Biochemist: The target is a DUF4430 domain-containing protein from Stomoxyini, possibly just one domain of it: MGYVYECSFICSIIIIMSQSRVLSCGRLLLLGLLITHLINNAHPTNEAKNSEIVAYAYTIWIGSNVTEELTILLNSPVNTNFYDAMIQAAELDSRFAFEAKDTPLGHYITSISGIKEDVKKNVYWLIYCLPDHPDPNQKPGEELMSPVGVDFLIVKNGAHYLFWYRDVDLSKGAH

The starting nanobody is: QVQLQESGGGLVQPGGSLRLSCAASGTKYSSFLMGWYRQAPGKERELVASISIAGDTNYAESVEGRFTISRDNVKNTLYLQMNSLKPEDTAMYYCRDIFSTSWGQGTQVTVSS

Predicted structure:
């Protein structure tokens, strides 16, 4: 269960179903064209697109033992990628400020909340897609890490995203 | 799931060089951190080198200065250039996406005097 919530799914039939009625645009009665044209012009053709907002949570954890936790609730248009979500978070709360490097595969996040990765100690900012608010007593496993970087991670309604600053034990590669 | 296939191993004399390749296949290869591991007979696998998606590298002390890890994110390929090879480098070499549970089949490197 939960593949829909684990950041590897995409759109489909929902967009087709939002194809609306033509009723508001018809040749109405007398000057109904005036009223219908005003309504159509006042409601851009992407009204379903403009009215579709997703709400989600973005949490930061500091340290493998989770010594600090910050959470922000965000609302974004449908199809917002997580990089844009991070920009929105930083504008709303300076504790979510971040630094990124451009790479051929998109943005690579090197610092959040003024805390830089430490490559020599194998401490990194890792992103997870969670079904619920992250719980330090039930830390997420690697199967909940985002399969894609922040530019390709599309935020979903009701989802919980975690950026976790933690050490990575590379010596556990045996067996 | 990412499938990994190593190549480039072989028999080489001490002081020689080899270049290992690891082709990663699968849908999207957003491997944040990749590495080369090796396992000599009777020993545990050990990390040899790692490289992040941004190109930052780490090396085991025993290979630093002799081995160079690199990656081509467009070709989805990981490399290990091994120079100044020693008999102690004899092992089966494996590439890995650090956060994957899967391993490749490995490629044998034998350094024999």
């Amino acid at each position: 269960m939960g593949y829909v919530y684990e950041c590897s799914f995409i759109c489909s039939i929902i967009i087709i179903m939002s194809q609306s009625r033509v009723l508001s645009c018809g040749r109405l009665l007398l000057l109904g064209l005036l009223i219908t044209h005003l309504i159509n012009n006042a409601h851009p053709t992407n009204e379903a697109k403009n009215s579709e907002i997703v709400a989600y949570a973005y949490t930061i954890w500091i340290g493998s033992n989770v010594t600090e936790e910050l959470t922000i609730l965000l609302n974004s248009p449908v199809n917002t990628n997580f990089y844009d979500a991070m920009i929105q978070a930083a504008e709303l709360d300076s504790r979510f400020a971040f630094e990124a490097k451009d790479t051929p595969l998109g943005h690579y996040i090197t610092s959040i909340s003024g805390i830089k990765e430490d490559v020599k100690k194998n401490v990194y900012w890792l992103i997870y897609c969670l079904p619920d608010h992250p719980d330090p007593n039930q830390k997420p496993g690697e199967e909940l890490m985002s399969p894609v970087g922040v530019d390709f991670l599309i935020v979903k309604n009701g989802a919980h995203y975690l950026f976790w600053y933690r050490d990575v034990d590379l010596s556990k590669g045996a067996h | 799931q990412v499938q990994l296939q190593e190549s480039g191993g072989g028999l080489v004399q001490p002081g020689g060089s080899l270049r290992l390749s690891c082709a990663a296949s699968g849908t999207k290869y957003s491997s944040f951190l990749m590495g080369w591991y090796r396992q000599a007979p009777g020993k545990e696998r050990e990390l040899v080198a790692s490289i992040s998606i941004a190109g930052d590298t780490n090396y085991a002390e025993s290979v630093e200065g002799r081995f160079t890890i690199s990656r081509d994110n467009v070709k989805n390929t990981l490399y290990l250039q091994m120079n100044s090879l020693k008999p102690e480098d004899t092992a089966m070499y494996y590439c890995r996406d650090i956060f994957s549970t899967s391993w490749g089949q490995g490629t044998q490197v034998t350094v024999s005097s």

How does it sit?

Structural biologist: Every structure and binding effect here is computed, not measured. Numbering runs sequentially along each chain, without an antibody scheme. The binder's CDR1 lies against target Tyr108, Tyr124 and Leu126, and CDR2 spans target Lys101, Leu105, Tyr108 and Val119. CDR3 and the framework meet around target Leu170.

Biochemist: Can you tell me whether mutating the binder's leucine 33 to valine and asparagine 58 to tryptophan damages the interface?

Structural biologist: Yes, predicted binding suffers. In the parent, the best design so far, Leu33 rests on target Tyr124 and Asn58 hydrogen-bonds to the backbone of target Val119. The variant has no reliable pose, so its contacts are unknown.

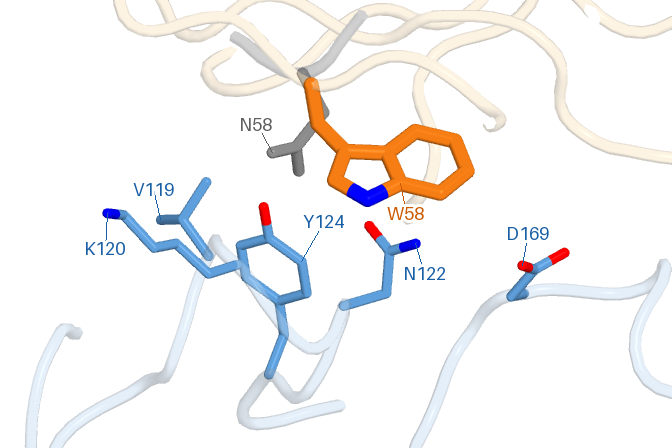
Asparagine 58 to tryptophan near target Val119 and Lys120, with the old side chain gray, the new one orange and target residues blue. The close-ups each come from a single predicted structure, whose polar contacts are dashed; the text counts only contacts that most of the models share.

Biochemist: What happens to binding with serine 30 to aspartate and asparagine 58 to leucine?

Structural biologist: It likely goes down, again without a trustworthy pose. Ser30 only grazes target Val148 and Gly149. Leucine's side chain cannot hydrogen-bond as Asn58 can, but either mutation could be responsible.

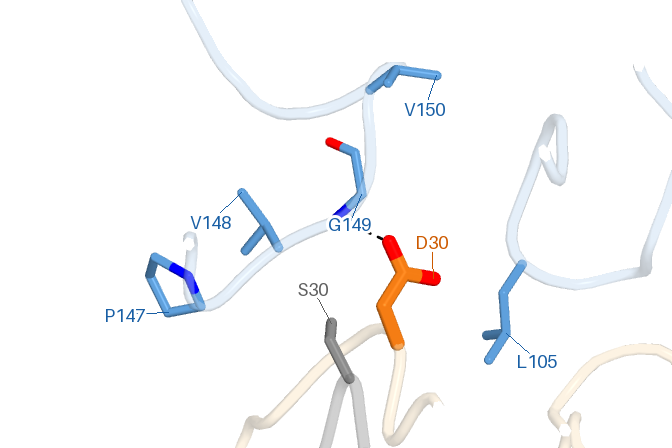
Serine 30 to aspartate near target Val148 and Gly149.

Biochemist: Statement: asparagine 58 to tryptophan alone would impair recognition. True?

Structural biologist: True, predicted recognition is severely impaired. No convincing pose emerges, but I infer that a bulky ring poorly replaces the small amide bonding to target Val119.

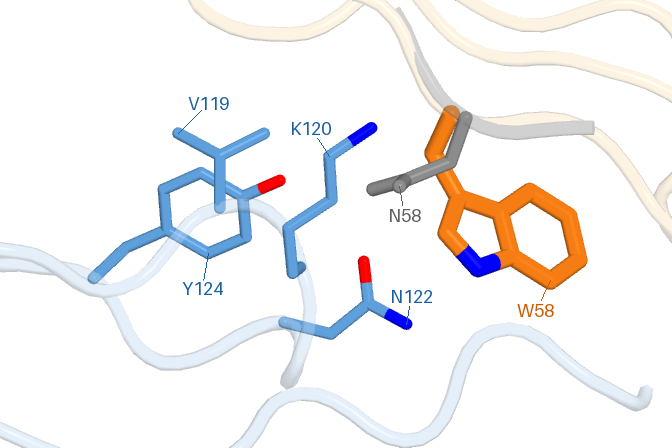
Asparagine 58 to tryptophan near target Val119, Lys120 and Asn122.

Biochemist: Does serine 30 to leucine with asparagine 58 to tyrosine damage the interface?

Structural biologist: Yes, binding likely suffers badly. Both small polar residues become larger, and the pose is too uncertain to interpret. The starting design remains the parent.

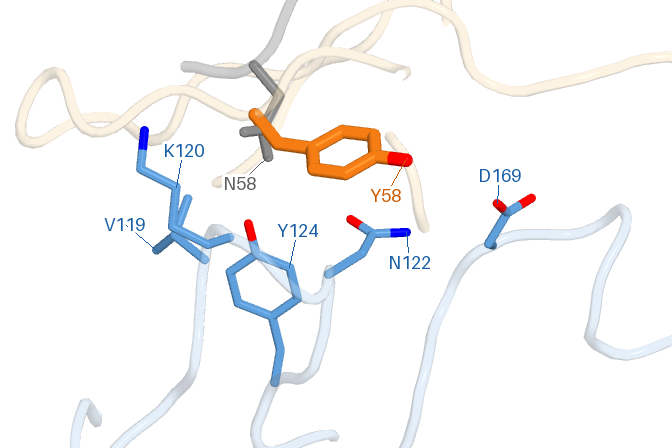
Asparagine 58 to tyrosine near target Val119, Lys120 and Tyr124.

Biochemist: What happens with serine 52 to threonine?

Structural biologist: Predicted binding rises sharply, making this the new parent. In CDR2, Ser52 merely brushes target Tyr108, whereas Thr52 packs against target Val119. The added methyl probably fills a small hydrophobic gap while the hydroxyl is retained.

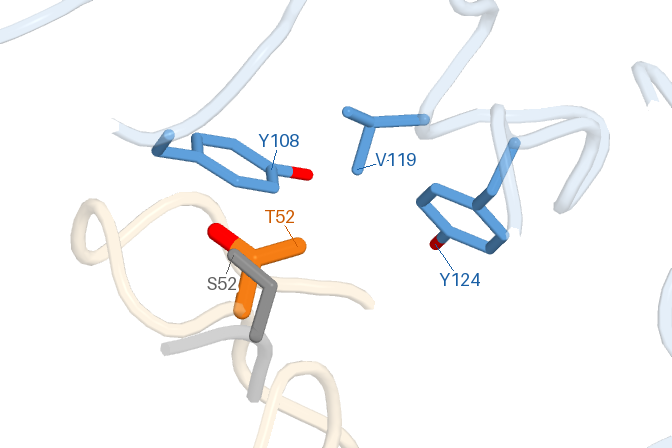
Serine 52 to threonine among target Tyr108, Val119 and Tyr124.

Biochemist: Statement: serine 31 to leucine with isoleucine 53 to leucine would impair recognition. True?

Structural biologist: Not true; predicted recognition stays about steady, and the parent stands. Neither residue at 31 makes a lasting contact. Leu53 keeps isoleucine's contacts with target Leu105 and Tyr108 and adds Thr103, but binder Asp56 loses its salt bridge to target Lys101. Those changes may cancel.

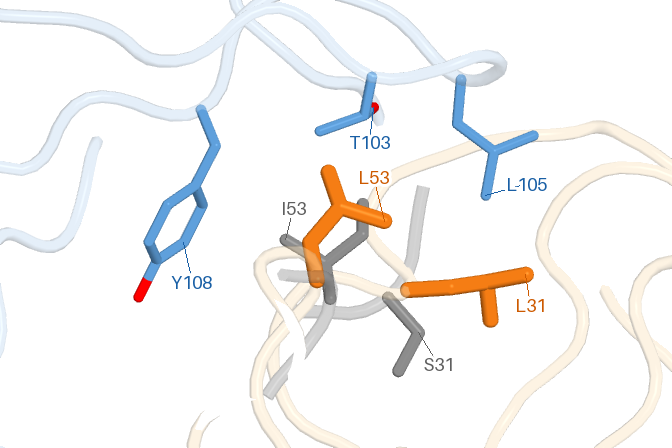
Isoleucine 53 to leucine and serine 31 to leucine, with target Thr103, Leu105 and Tyr108.

Biochemist: Can you tell me whether threonine 52 to tyrosine harms the interface?

Structural biologist: Yes, predicted binding suffers greatly. Tyr52 keeps target Val119, adds Tyr108 and Tyr124, and hydrogen-bonds to Glu117. However, binder Ala54 leaves target Tyr108, the Asp56 salt bridge breaks, and binder Tyr29 finds new partners in target Trp125 and Ile127. The ring seems to force a shift that its extra contacts cannot repay.

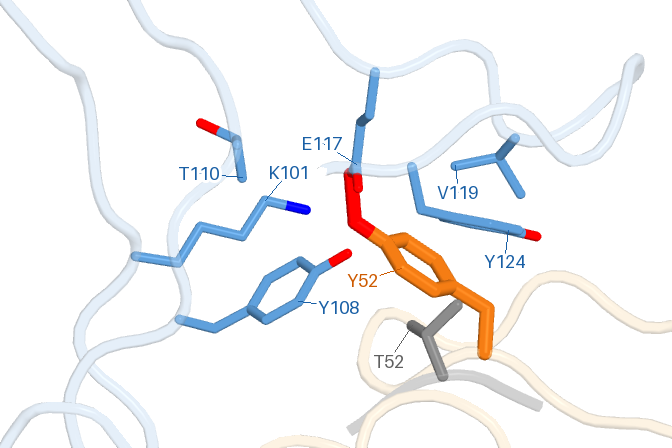
Threonine 52 to tyrosine among target Tyr108, Glu117, Val119 and Tyr124.

Biochemist: What happens with isoleucine 53 to leucine and threonine 101 to aspartate?

Structural biologist: Binding likely goes up, and both mutations join the parent. Leu53 again adds target Thr103. In CDR3, Asp101 skims target Gly173, where threonine had no stable contact. Binder Phe32 gains target Val148 and Gly149, and Tyr37 gains Ala174, while binder Phe99 leaves Glu142 and Trp103 leaves Gly173. Neither mutation is tested alone, so the credit stays with the pair.

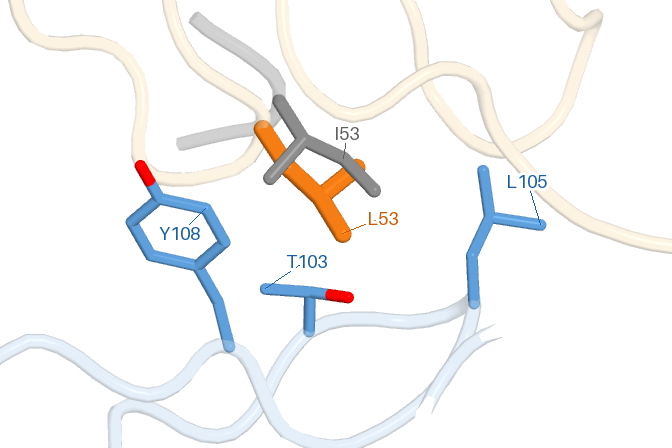
Isoleucine 53 to leucine beside target Thr103, Leu105 and Tyr108.

Biochemist: Statement: serine 31 to leucine with aspartate 56 to glycine would impair recognition. True?

Structural biologist: Not true; predicted recognition improves, and both are carried forward. Leu31 lightly touches target Leu105, which serine does not. In the parent, Asp56 leans on target Val119 but sits near the similarly negative Glu117. Glycine gives up most of that packing and removes the charge, plausibly easing repulsion, though the pair's effects are not separated. Binder Thr52 also gains target Tyr124, while Phe32 loses Tyr108.

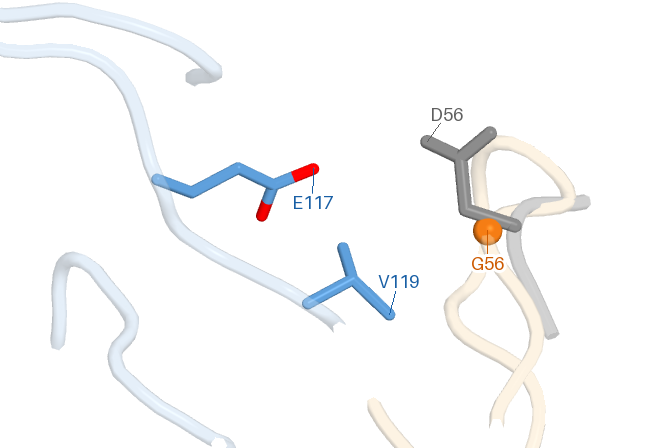
Aspartate 56 to glycine near target Glu117 and Val119.

Biochemist: Does leucine 33 to isoleucine with alanine 54 to leucine damage the interface?

Structural biologist: Yes, binding likely suffers. Leu33 now spans target Tyr124 and Leu170, but Ile33 keeps only Tyr124. Leu54 reaches the same target Lys101 and Tyr108 as alanine, so its bulk finds no new partner. Binder Phe32 regains target Tyr108, but Thr52 loses it, and Asn58 stops packing against target Lys120.

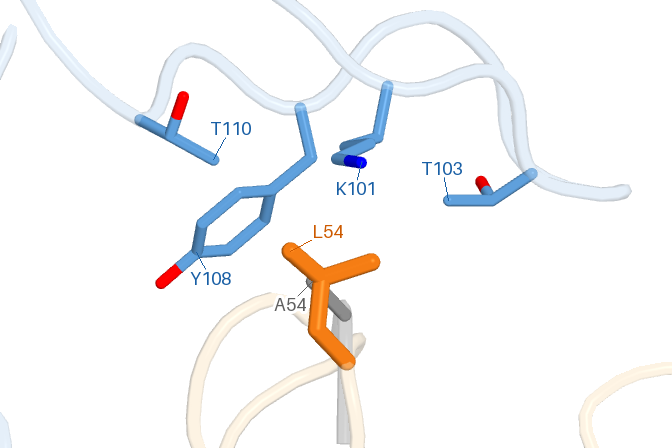
Alanine 54 to leucine beside target Lys101 and Tyr108.

Biochemist: What happens with serine 50 to tyrosine and leucine 53 to isoleucine?

Structural biologist: Predicted binding falls steeply. Ile53 retains leucine's partners. In CDR2, Ser50 grazes target Asn122 and Leu170, whereas Tyr50 presses on both and on Val119, hydrogen-bonding to the valine's backbone. Binder Leu33 loses target Leu170, so crowding is possible, but the contacts hardly explain so large a drop.

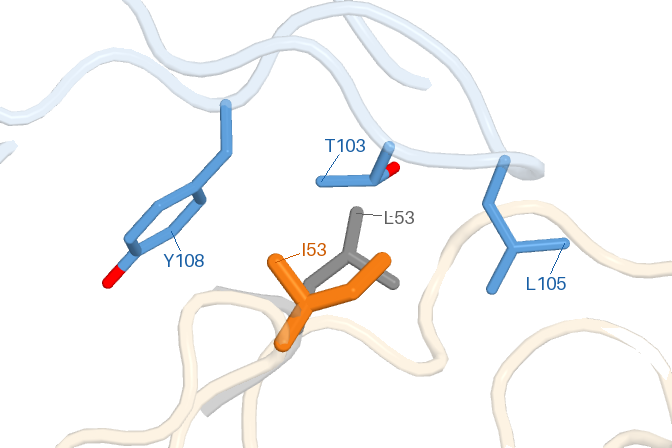
Leucine 53 to isoleucine beside target Thr103, Leu105 and Tyr108.

Biochemist: Statement: tyrosine 29 to phenylalanine would impair recognition. True?

Structural biologist: Not true; recognition is expected to stay about level, and the parent keeps tyrosine. In CDR1, Tyr29 lies against target Phe152, while Phe29 just brushes target Pro147. Apparently neither the hydroxyl nor that ring contact contributes much.

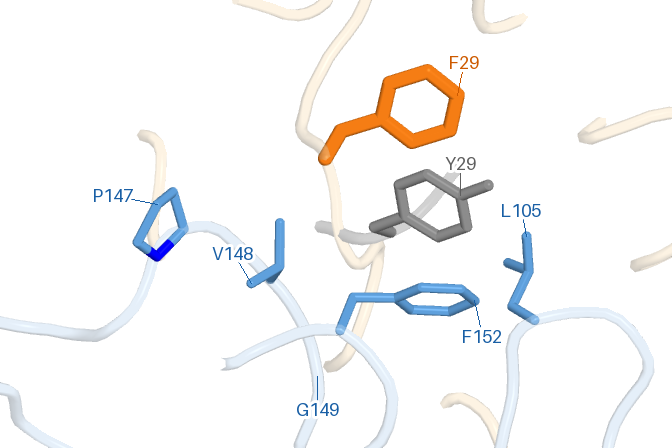
Tyrosine 29 to phenylalanine near target Pro147 and Phe152.

Biochemist: Can you tell me whether serine 50 to glutamate with asparagine 58 to glutamine harms the interface?

Structural biologist: Yes, predicted binding suffers heavily. The parent's Asn58 hydrogen-bonds to the backbones of target Val119 and Lys120. The longer Gln58 keeps the Val119 bond but trades the other for Asn122. Glu50 bonds to target Tyr124, while binder Leu33 loses Leu170 and Thr52 loses Tyr124. A charge amid this nonpolar packing may be costly, as may the longer amide.

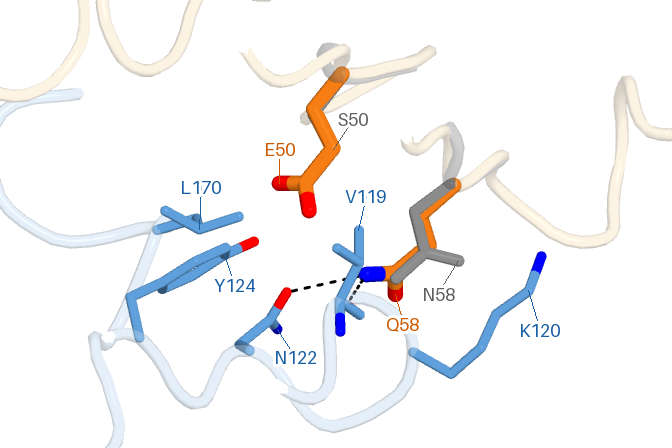
Asparagine 58 to glutamine and serine 50 to glutamate near target Val119, Lys120, Asn122 and Tyr124, with the old binder laid onto the new pose.

Biochemist: What happens with leucine 53 to asparagine and phenylalanine 99 to leucine?

Structural biologist: Binding likely goes down. Asn53 loses target Thr103 and puts a polar group against Leu105 and Tyr108. Leu99 keeps target Met145 and Val168 but misses Leu126, which phenylalanine reaches. Binder Phe32 shifts onto target Tyr108, Tyr124 and Leu126, while Leu33 loses Leu170. Either mutation could thin the hydrophobic packing.

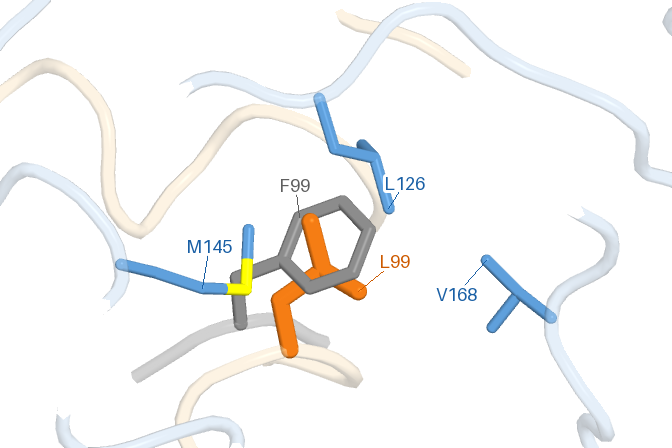
Phenylalanine 99 to leucine among target Leu126, Met145 and Val168.

Biochemist: Statement: leucine 33 to tyrosine with serine 50 to threonine would impair recognition. True?

Structural biologist: True, predicted recognition is strongly impaired. Tyr33 keeps target Tyr124 and gains Tyr108 and Leu126, but abandons Leu170. Thr50 packs against target Leu170 more than serine does, yet the framework's Leu47 loses it. Enlarging both residues may unsettle the fit around that target leucine.

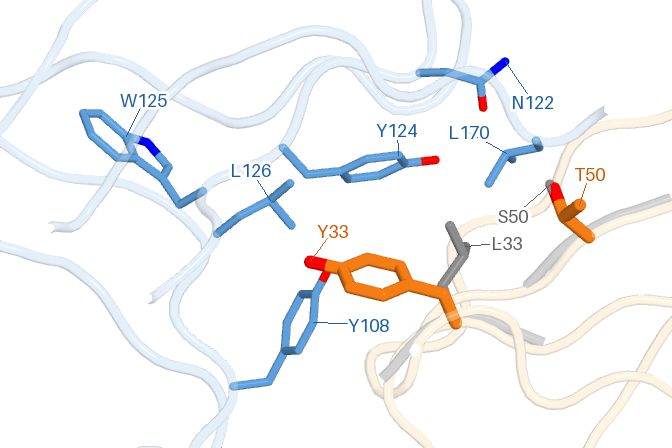
Leucine 33 to tyrosine and serine 50 to threonine near target Tyr108, Tyr124, Leu126 and Leu170.

Biochemist: Does asparagine 58 to proline with phenylalanine 99 to isoleucine damage the interface?

Structural biologist: Yes, binding likely suffers severely. Pro58 touches target Val119 but forfeits the backbone hydrogen bonds. Ile99 keeps only target Met145, losing Leu126 and Val168. Binder Leu33 also loses target Leu170, and Thr52 loses Val119. Polar anchoring and hydrophobic cover both appear to weaken.

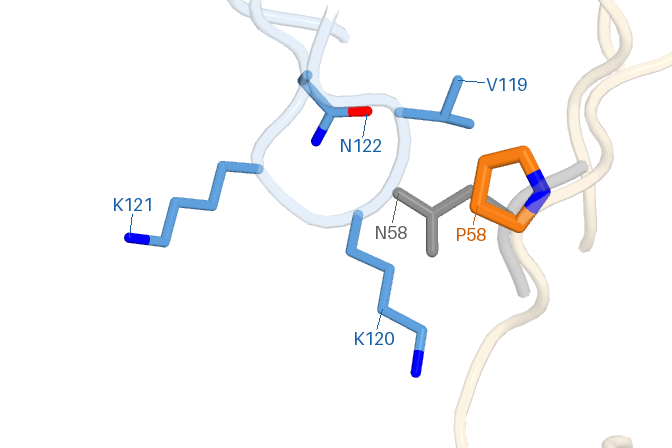
Asparagine 58 to proline near target Val119 and Lys120.

Biochemist: Which design is best overall?

Structural biologist: The parent from round nine, with a confidently modelled interface and far better predicted binding than the start. It carries serine 31 to leucine, serine 52 to threonine, isoleucine 53 to leucine, aspartate 56 to glycine and threonine 101 to aspartate.

Its sequence is: QVQLQESGGGLVQPGGSLRLSCAASGTKYSLFLMGWYRQAPGKERELVASITLAGGTNYAESVEGRFTISRDNVKNTLYLQMNSLKPEDTAMYYCRDIFSDSWGQGTQVTVSS

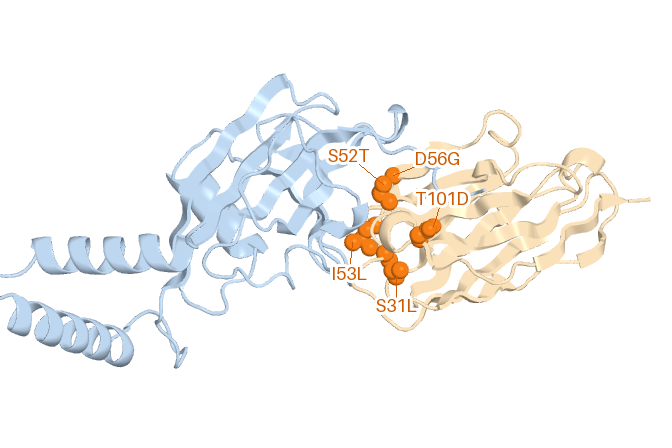
The final complex, with the target pale blue, the binder pale orange and side chains that differ from the start as orange spheres.

Biochemist: What does this target want from a binder?

Structural biologist: The predictions favor closely fitted nonpolar packing with hydrogen bonds to the target's backbone. Binder position 52 suits a small branched threonine against target Tyr108, Val119 and Tyr124, the clearest single gain. Position 58 suits asparagine's short amide beside target Val119 and Lys120; every variant replacing it fares worse, though only tryptophan is tested alone.

Binder Leu33, Leu47 and Ile98 surround target Leu170, whose backbone bonds to binder Tyr37 and Arg96. On the evidence of paired mutations, the predictions also favor leucine at 53 against target Leu105 and Tyr108, phenylalanine at 99 over target Leu126, Met145 and Val168, and small residues at 50 and 54. They argue against large rings at 52 and 58 and, more tentatively, against a negative charge near target Glu117 or mutations that pull Leu33 off target Leu170.